The target was a transcriptional regulator from Oxalobacteraceae, possibly a single domain of it.

Target sequence: MHTTVEKKAFSERLRASLADTIPPITTASELARQFSLRYENGSITPGAVRKWWHGEVIPADDKLEVLAQWLNVPKHWLRYGDAPKNRRGESPSEAATPEEVVLLQRWRELPAGRRKILMALLADLGKDI

Starting minibinder sequence: SRRETLRELFRREPVAQILMRYFYRRYKGRIPGIEALTSYAAIADRLADFLVERAEAAERAAQ

The predicted pose of the binder on its target:
């Protein structure tokens, strides 16, 4: 059983993550459509998905995995909000954001040549002030 | 080619997909029609093309 506070907080993280997609997803109906395209392990009704958007239900683990992988956020953060504390009481202001955690993980997986291309683009982006 | 490489990066690499949010937000106002596109792949290709053209123009201006 999940509290109303937990369900509302989940919905807020989900909606914030969806607003950062390209193109942005800003409605419950679009979430339902896009999730259904990605959920190949079974069936789910659009109404069930819209309940996640409205903070009425927190999805089961298999659906959380699809959401986390699609939205490039850690599953634990999406479900619970706080990253687990790292080793020793590091302050929340020093903790990596959900996006940064995933970015670093995937950055480390890139071949060096592809990292160099992205670094050049990022350096150029910083010069567009 | 540089264009094909960057299109592939934005379409396939998770790191580039995360970073594309920042490129999209910065440049969407400078790329005609990009905000009307409804698929990630179409947006990614248009943005990659813009970034390549921009880099090549800067190289020509420096020469």
């Amino acid at each position: 059983m999940h509290t109303t506070v937990e369900k509302k907080a989940f919905s807020e993280r989900l909606r914030a993550s969806l607003a950062d997609t390209i193109p942005p997803i800003t409605t419950a109906s679009e979430l339902a459509r896009q999730f259904s395209l990605r959920y190949e392990n079974g069936s789910i009704t659009p109404g069930a998905v819209r309940k996640w958007w409205h903070g009425e239900v927190i999805p089961a683990d298999d659906k959380l995995e699809v959401l986390a992988q699609w939205l490039n956020v850690p599953k634990h953060w999406l479900r619970y909000g706080d990253a687990p504390k790292n080793r020793r009481g590091e302050s929340p202001s020093e903790a990596a954001t959900p996006e940064e955690v995933v970015l670093l993980q995937r950055w480390r997986e890139l071949p060096a040549g592809r990292r160099k291309i992205l670094m050049a683009l990022l350096a150029d982006l910083g010069k567009d002030i | 080619s540089r264009r094909e490489t960057l299109r592939e990066l934005f379409r396939r690499e998770p790191v580039a997909q995360i970073l594309m949010r920042y490129f999209y937000r910065r440049y969407k106002g400078r790329i005609p029609g990009i905000e009307a596109l409804t698929s990630y792949a179409a947006i990614a290709d248009r943005l990659a093309d813009f970034l390549v053209e921009r880099a090549e123009a800067a190289e020509r201006a420096a020469q």

All structures and outcomes described here were computed, and none was tested by experiment.

Candidate 1 carried L51→F and scored above the starting design. In the binder's third helix, leucine had made no lasting contact with the target, whereas phenylalanine reached target L121. Binder F10 also replaced L6 against that residue. The larger ring may have covered this hydrophobic spot better. The candidate became the reference, the best design so far and the background for further swaps.

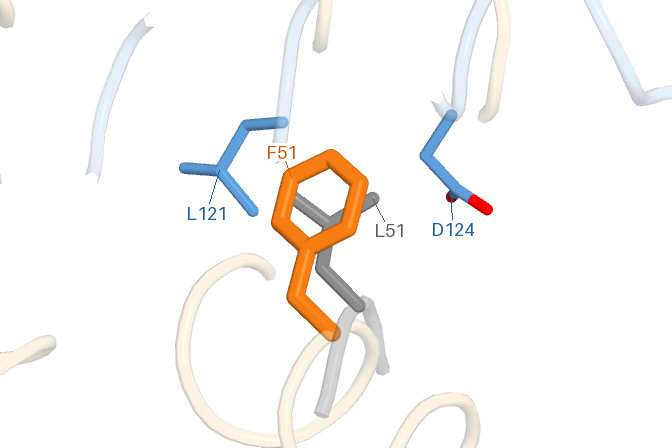
L51→F beside target L121 and D124, with the old side chain in gray, the new one in orange and target residues in blue. Here and below, any dashes link polar atoms that lie close in one sampled model; a bond that most other predictions lack is treated as absent in the text.

Candidate 2 combined V15→L and Y27→E, both in the second helix, and scored far below the reference. Valine had sat among target R106, W107, L110 and L118, and tyrosine against target L125. The model could not place the altered binder reliably. Leucine may have crowded a snug site, or glutamate may have been ill suited to a nonpolar neighbor, but neither swap was tested alone.

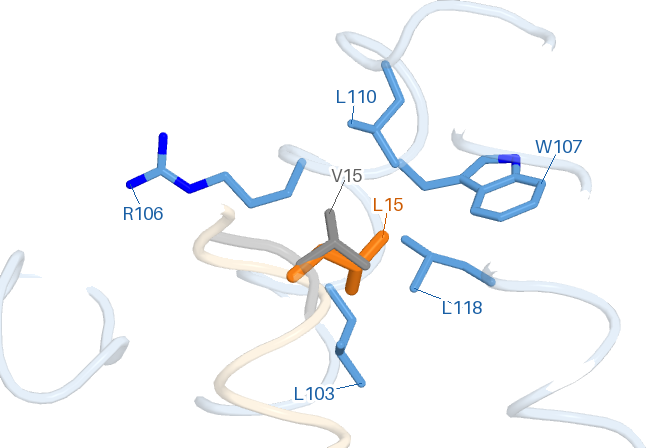
V15→L among target L103, R106, W107, L110 and L118.

In candidate 3, R21→K in the second helix gave a large predicted gain and was carried forward. Like arginine, lysine formed salt bridges with target D20 and E99 and lay against D20 and I22, although it no longer rested against E99. The shorter side chain may have fitted more easily between the two acids, but such similar contacts did not explain the size of the gain.

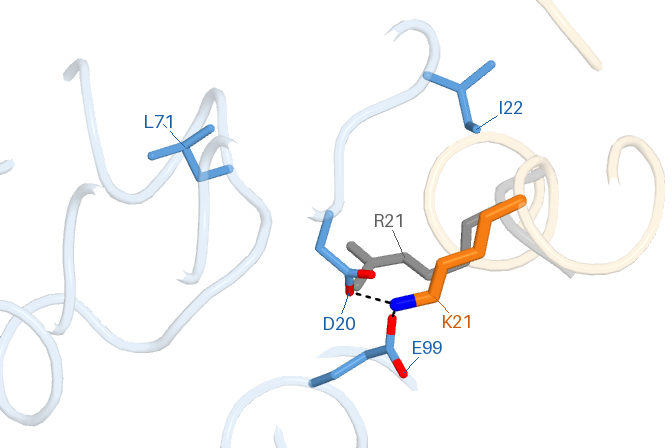
R21→K with target D20, I22, L71 and E99.

Candidate 4, with I18→H and K21→G, was much less likely to bind, by the model. Binder I18 had nestled among target N72, E99, V102 and L103, one helical turn from the salt bridges of binder K21. No dependable binding arrangement emerged. Histidine brought polarity to a partly hydrophobic site, while glycine removed the positive charge and tends to destabilize helices, so either could have contributed.

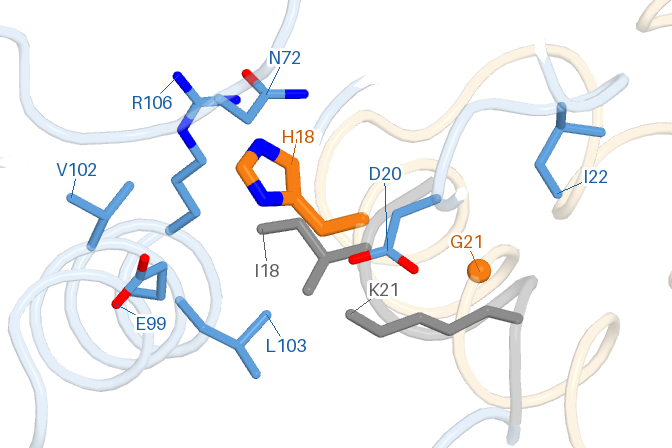
I18→H and K21→G near target D20, I22, N72, E99, V102 and L103.

Candidate 5 introduced E13→H, I34→V and L47→V, and its score was superior, making it the new reference. In the loop before the second helix, glutamate had touched target L110 and formed a salt bridge with R114; histidine lay against target R106 and L110 instead. Binder positions 34, in a loop, and 47, in the third helix, had no stable target contact before or after. Elsewhere, binder T5 and L6 took over from L9 at target I117. The gain could not be assigned to any one swap.

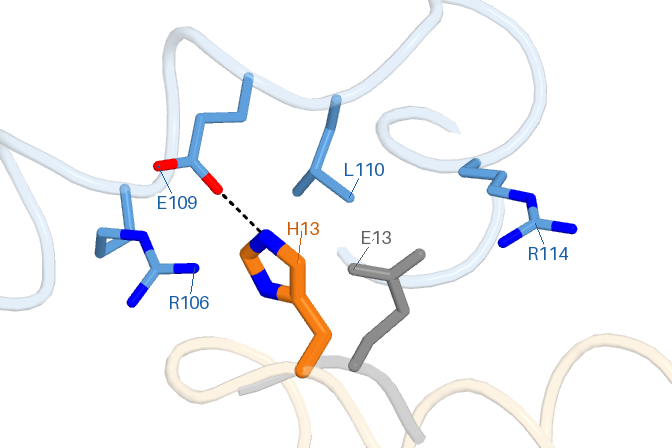
E13→H beside target R106, E109, L110 and R114.

The swap V52→A in candidate 6 produced a predicted loss. Neither residue engaged the target steadily from this third-helix position, so direct contacts offered no explanation. Binder L19, K21 and F23 lost close contact with target L121, D20 and D124, respectively, which suggested that valine may have helped to position the helices.

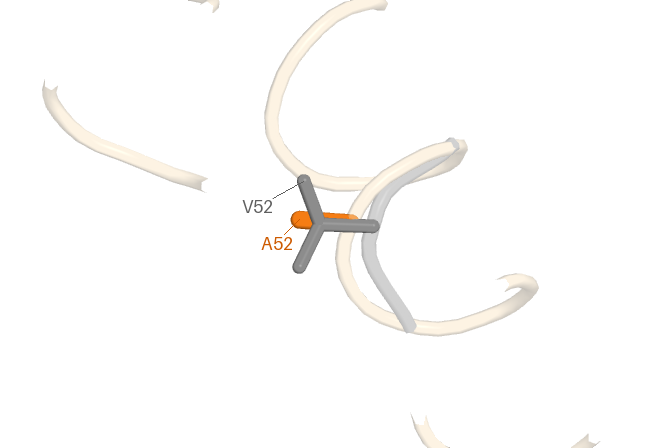
V52→A, with no target residue near enough to be drawn.

With Y22→V in the second helix, candidate 7 scored far below the reference. Tyrosine had spanned target E99 and L125 and formed a hydrogen bond with E99, whereas valine retained only L125. Binder I18 also lost touch with target N72 and V102. Valine, which is short and has no hydroxyl, probably could not link these two parts of the target surface.

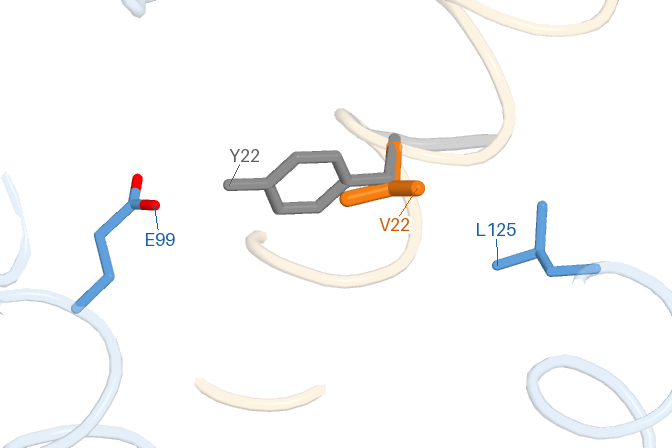
Y22→V with target E99 and L125.

Candidate 8 carried E8→Y in the first helix and was inferior by the score. Glutamate had formed a salt bridge with target R114. Tyrosine still lay against that arginine but offered no opposite charge, which probably made it a poorer partner. Contacts from binder I18 to target V102 and from binder Y22 to target E99 also disappeared.

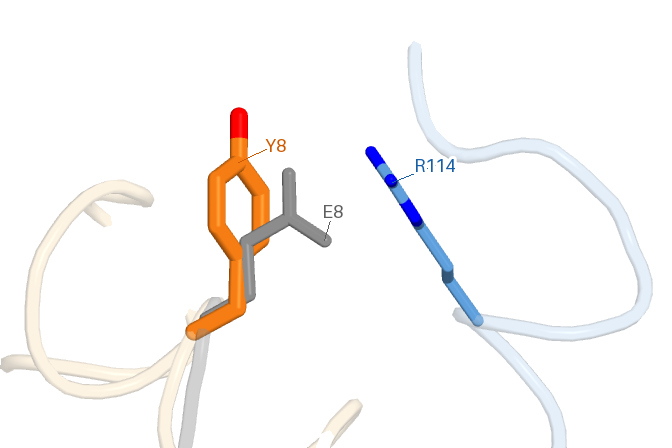
E8→Y next to target R114.

Candidate 9 paired Y22→V with F23→A, for a large predicted loss. Valine again lacked the hydrogen bond to target E99 and now only grazed L125. The adjacent phenylalanine had covered target L121, D124 and L125, of which alanine kept only L125. Because Y22→V had caused a large loss by itself, this result said little about the alanine.

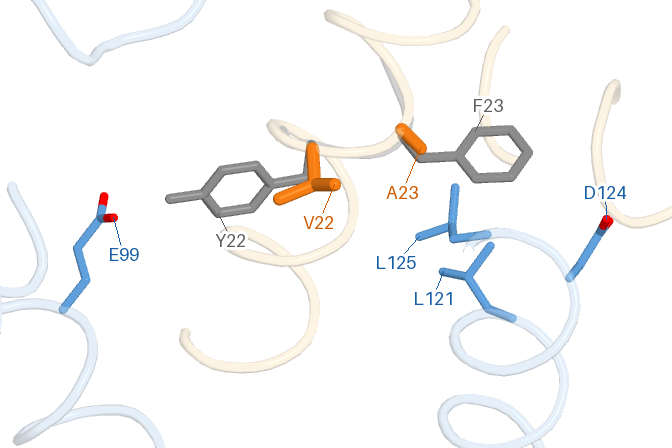
Y22→V and F23→A near target E99, L121, D124 and L125.

In candidate 10, A36→E left the score essentially unchanged, and the reference was retained. This loop position made no persistent target contact with either side chain, so the added charge presumably had little bearing on the interface.

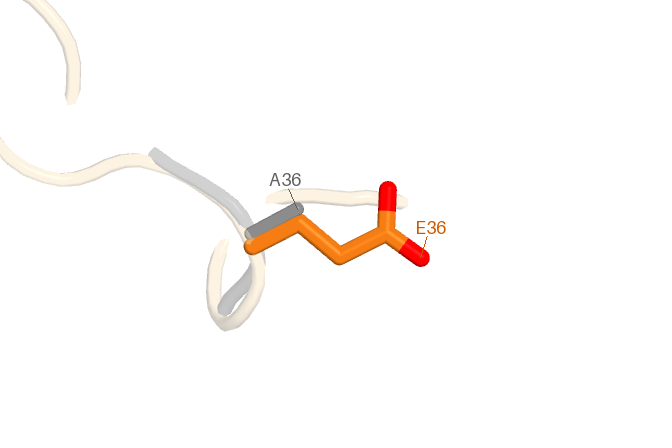
A36→E, with no target residue within drawing distance.

Candidate 11 contained M20→Y and Y22→N and was far inferior by the score. From the second helix, methionine had rested on target I22, while the original tyrosine had engaged target E99 and L125. The new complex was too uncertain for its contacts to be read. Asparagine, although polar, may have lacked the reach of tyrosine, and a rigid ring at position 20 may have fitted less well than flexible methionine.

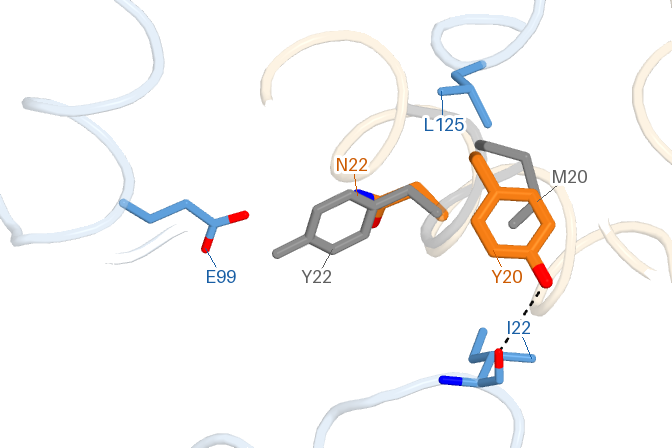
M20→Y and Y22→N with target I22, E99 and L125.

Together, Q17→R and R25→E made candidate 12 much less likely to bind, by the model. In the second helix, binder Q17 had formed a hydrogen bond with target N72, and binder R25 had held target D20 through a salt bridge and a hydrogen bond to its backbone. The candidate had no trustworthy placement. Reversing the charge beside D20 plausibly caused repulsion, although the bulkier arginine at position 17 could also have interfered.

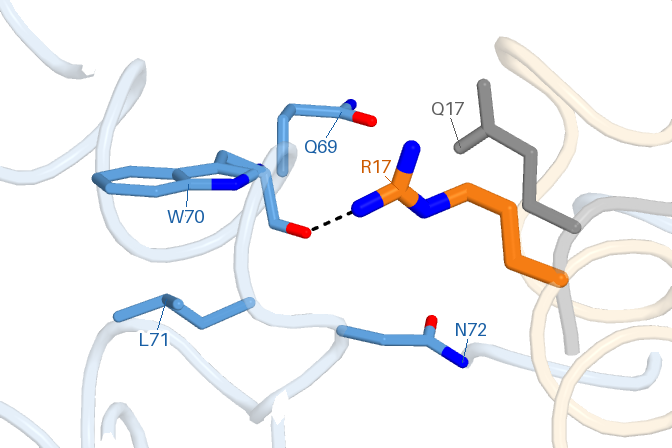
Q17→R beside target Q69, W70, L71 and N72.

Candidate 13 combined F23→A with V34→I, which restored the starting loop residue. It scored above the reference and replaced it. Alanine kept target L125 but gave up L121 and D124, while binder Y27, a turn further along, gained contact with target L121 and L125. Position 34 still made no regular target contact. Removing the phenylalanine ring may have made room for that tyrosine, but the two swaps were not separated.

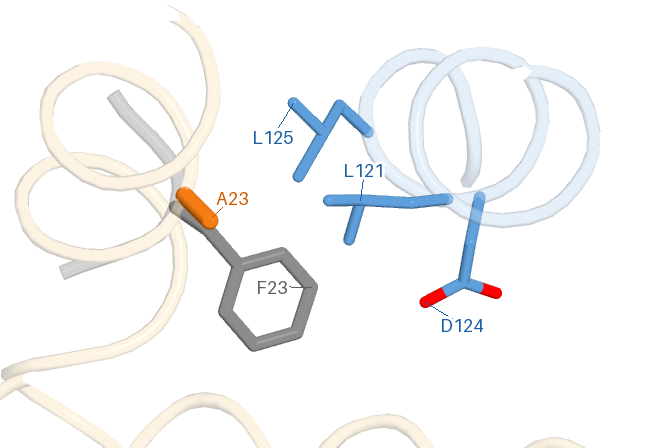
F23→A with target L121, D124 and L125.

For candidate 14, Y22→K and Y40→K brought a large predicted loss. In the new reference, binder Y22 only brushed target E99 and L125, and Y40, in the third helix, only brushed target I22 and P23. The model found no convincing arrangement with the lysines. Such light contacts did not account for the loss; the rings may have supported the binder's own fold, or the added charges may have been poorly tolerated.

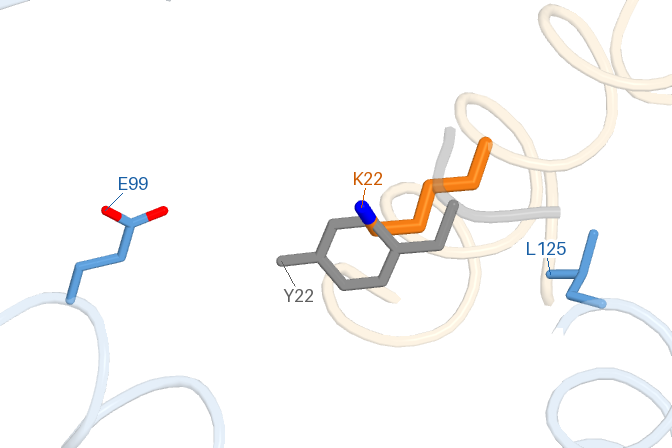
Y22→K near target E99 and L125.

Candidate 15, bearing L9→E in the first helix, scored far below the reference. Leucine had lain against target R114 and L118. Glutamate gained a salt bridge with R114 but lost L118, and binder T5 and L6 both lost contact with target I117. The new charge pair apparently could not compensate for the hydrophobic contacts that had seated this helix.

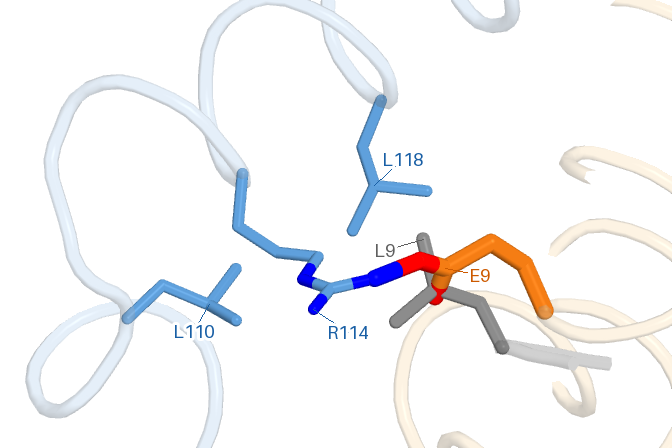
L9→E among target L110, R114 and L118.

In candidate 16, R26→S in the second helix proved far inferior by the score. Arginine had formed hydrogen bonds with the backbone of target L125 and K127 and had lain along L125 and I129. Serine made no sustained contact, and binder Y27 shifted from target L121, D124 and I129 to D128. Serine was probably too short to secure the end of the target chain.

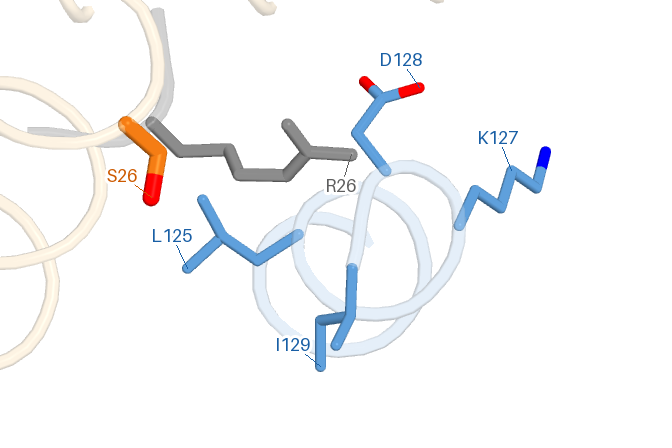
R26→S beside target L125, K127, D128 and I129.

The best design overall was candidate 13, which differed from the start by E13→H, R21→K, F23→A, L47→V and L51→F. It scored far above the starting design, and its interface was predicted with confidence.

Final minibinder sequence: SRRETLRELFRRHPVAQILMKYAYRRYKGRIPGIEALTSYAAIADRVADFFVERAEAAERAAQ

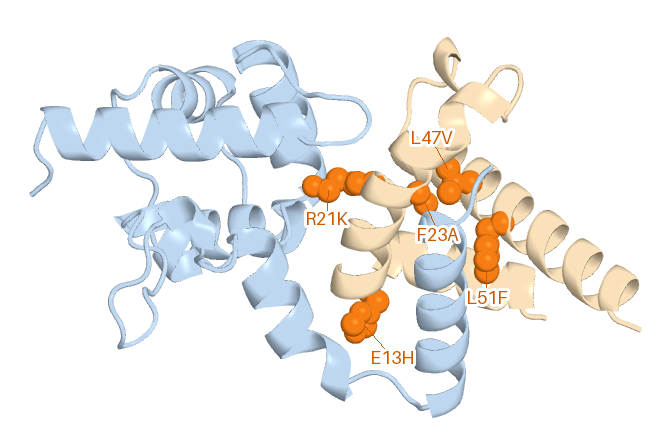
The whole final complex, with the target in pale blue, the binder in pale orange and the side chains that differ from the start as orange spheres.

Taken together, the predictions favored a binder whose second helix carried most of the interface, with hydrophobic contacts bordered by charged ones. Nonpolar side chains suited binder position 9, against target L118, and position 51, where phenylalanine reached target L121. Binder V15 and I18 covered the patch around target L103, although they were changed only alongside other residues. Around these, the model preferred lysine at 21 between target D20 and E99, glutamate over tyrosine at 8 near target R114, and a long hydrogen-bond donor, arginine, at 26 for the target's terminal backbone. Arginine at 25, histidine at 13 and alanine at 23 beside Y27 had support only from combined swaps. The predictions argued against introducing an acid at 9, even with a salt bridge available, against shortening R26 or V52, and against replacing Y22, since every candidate without that tyrosine scored far below its reference.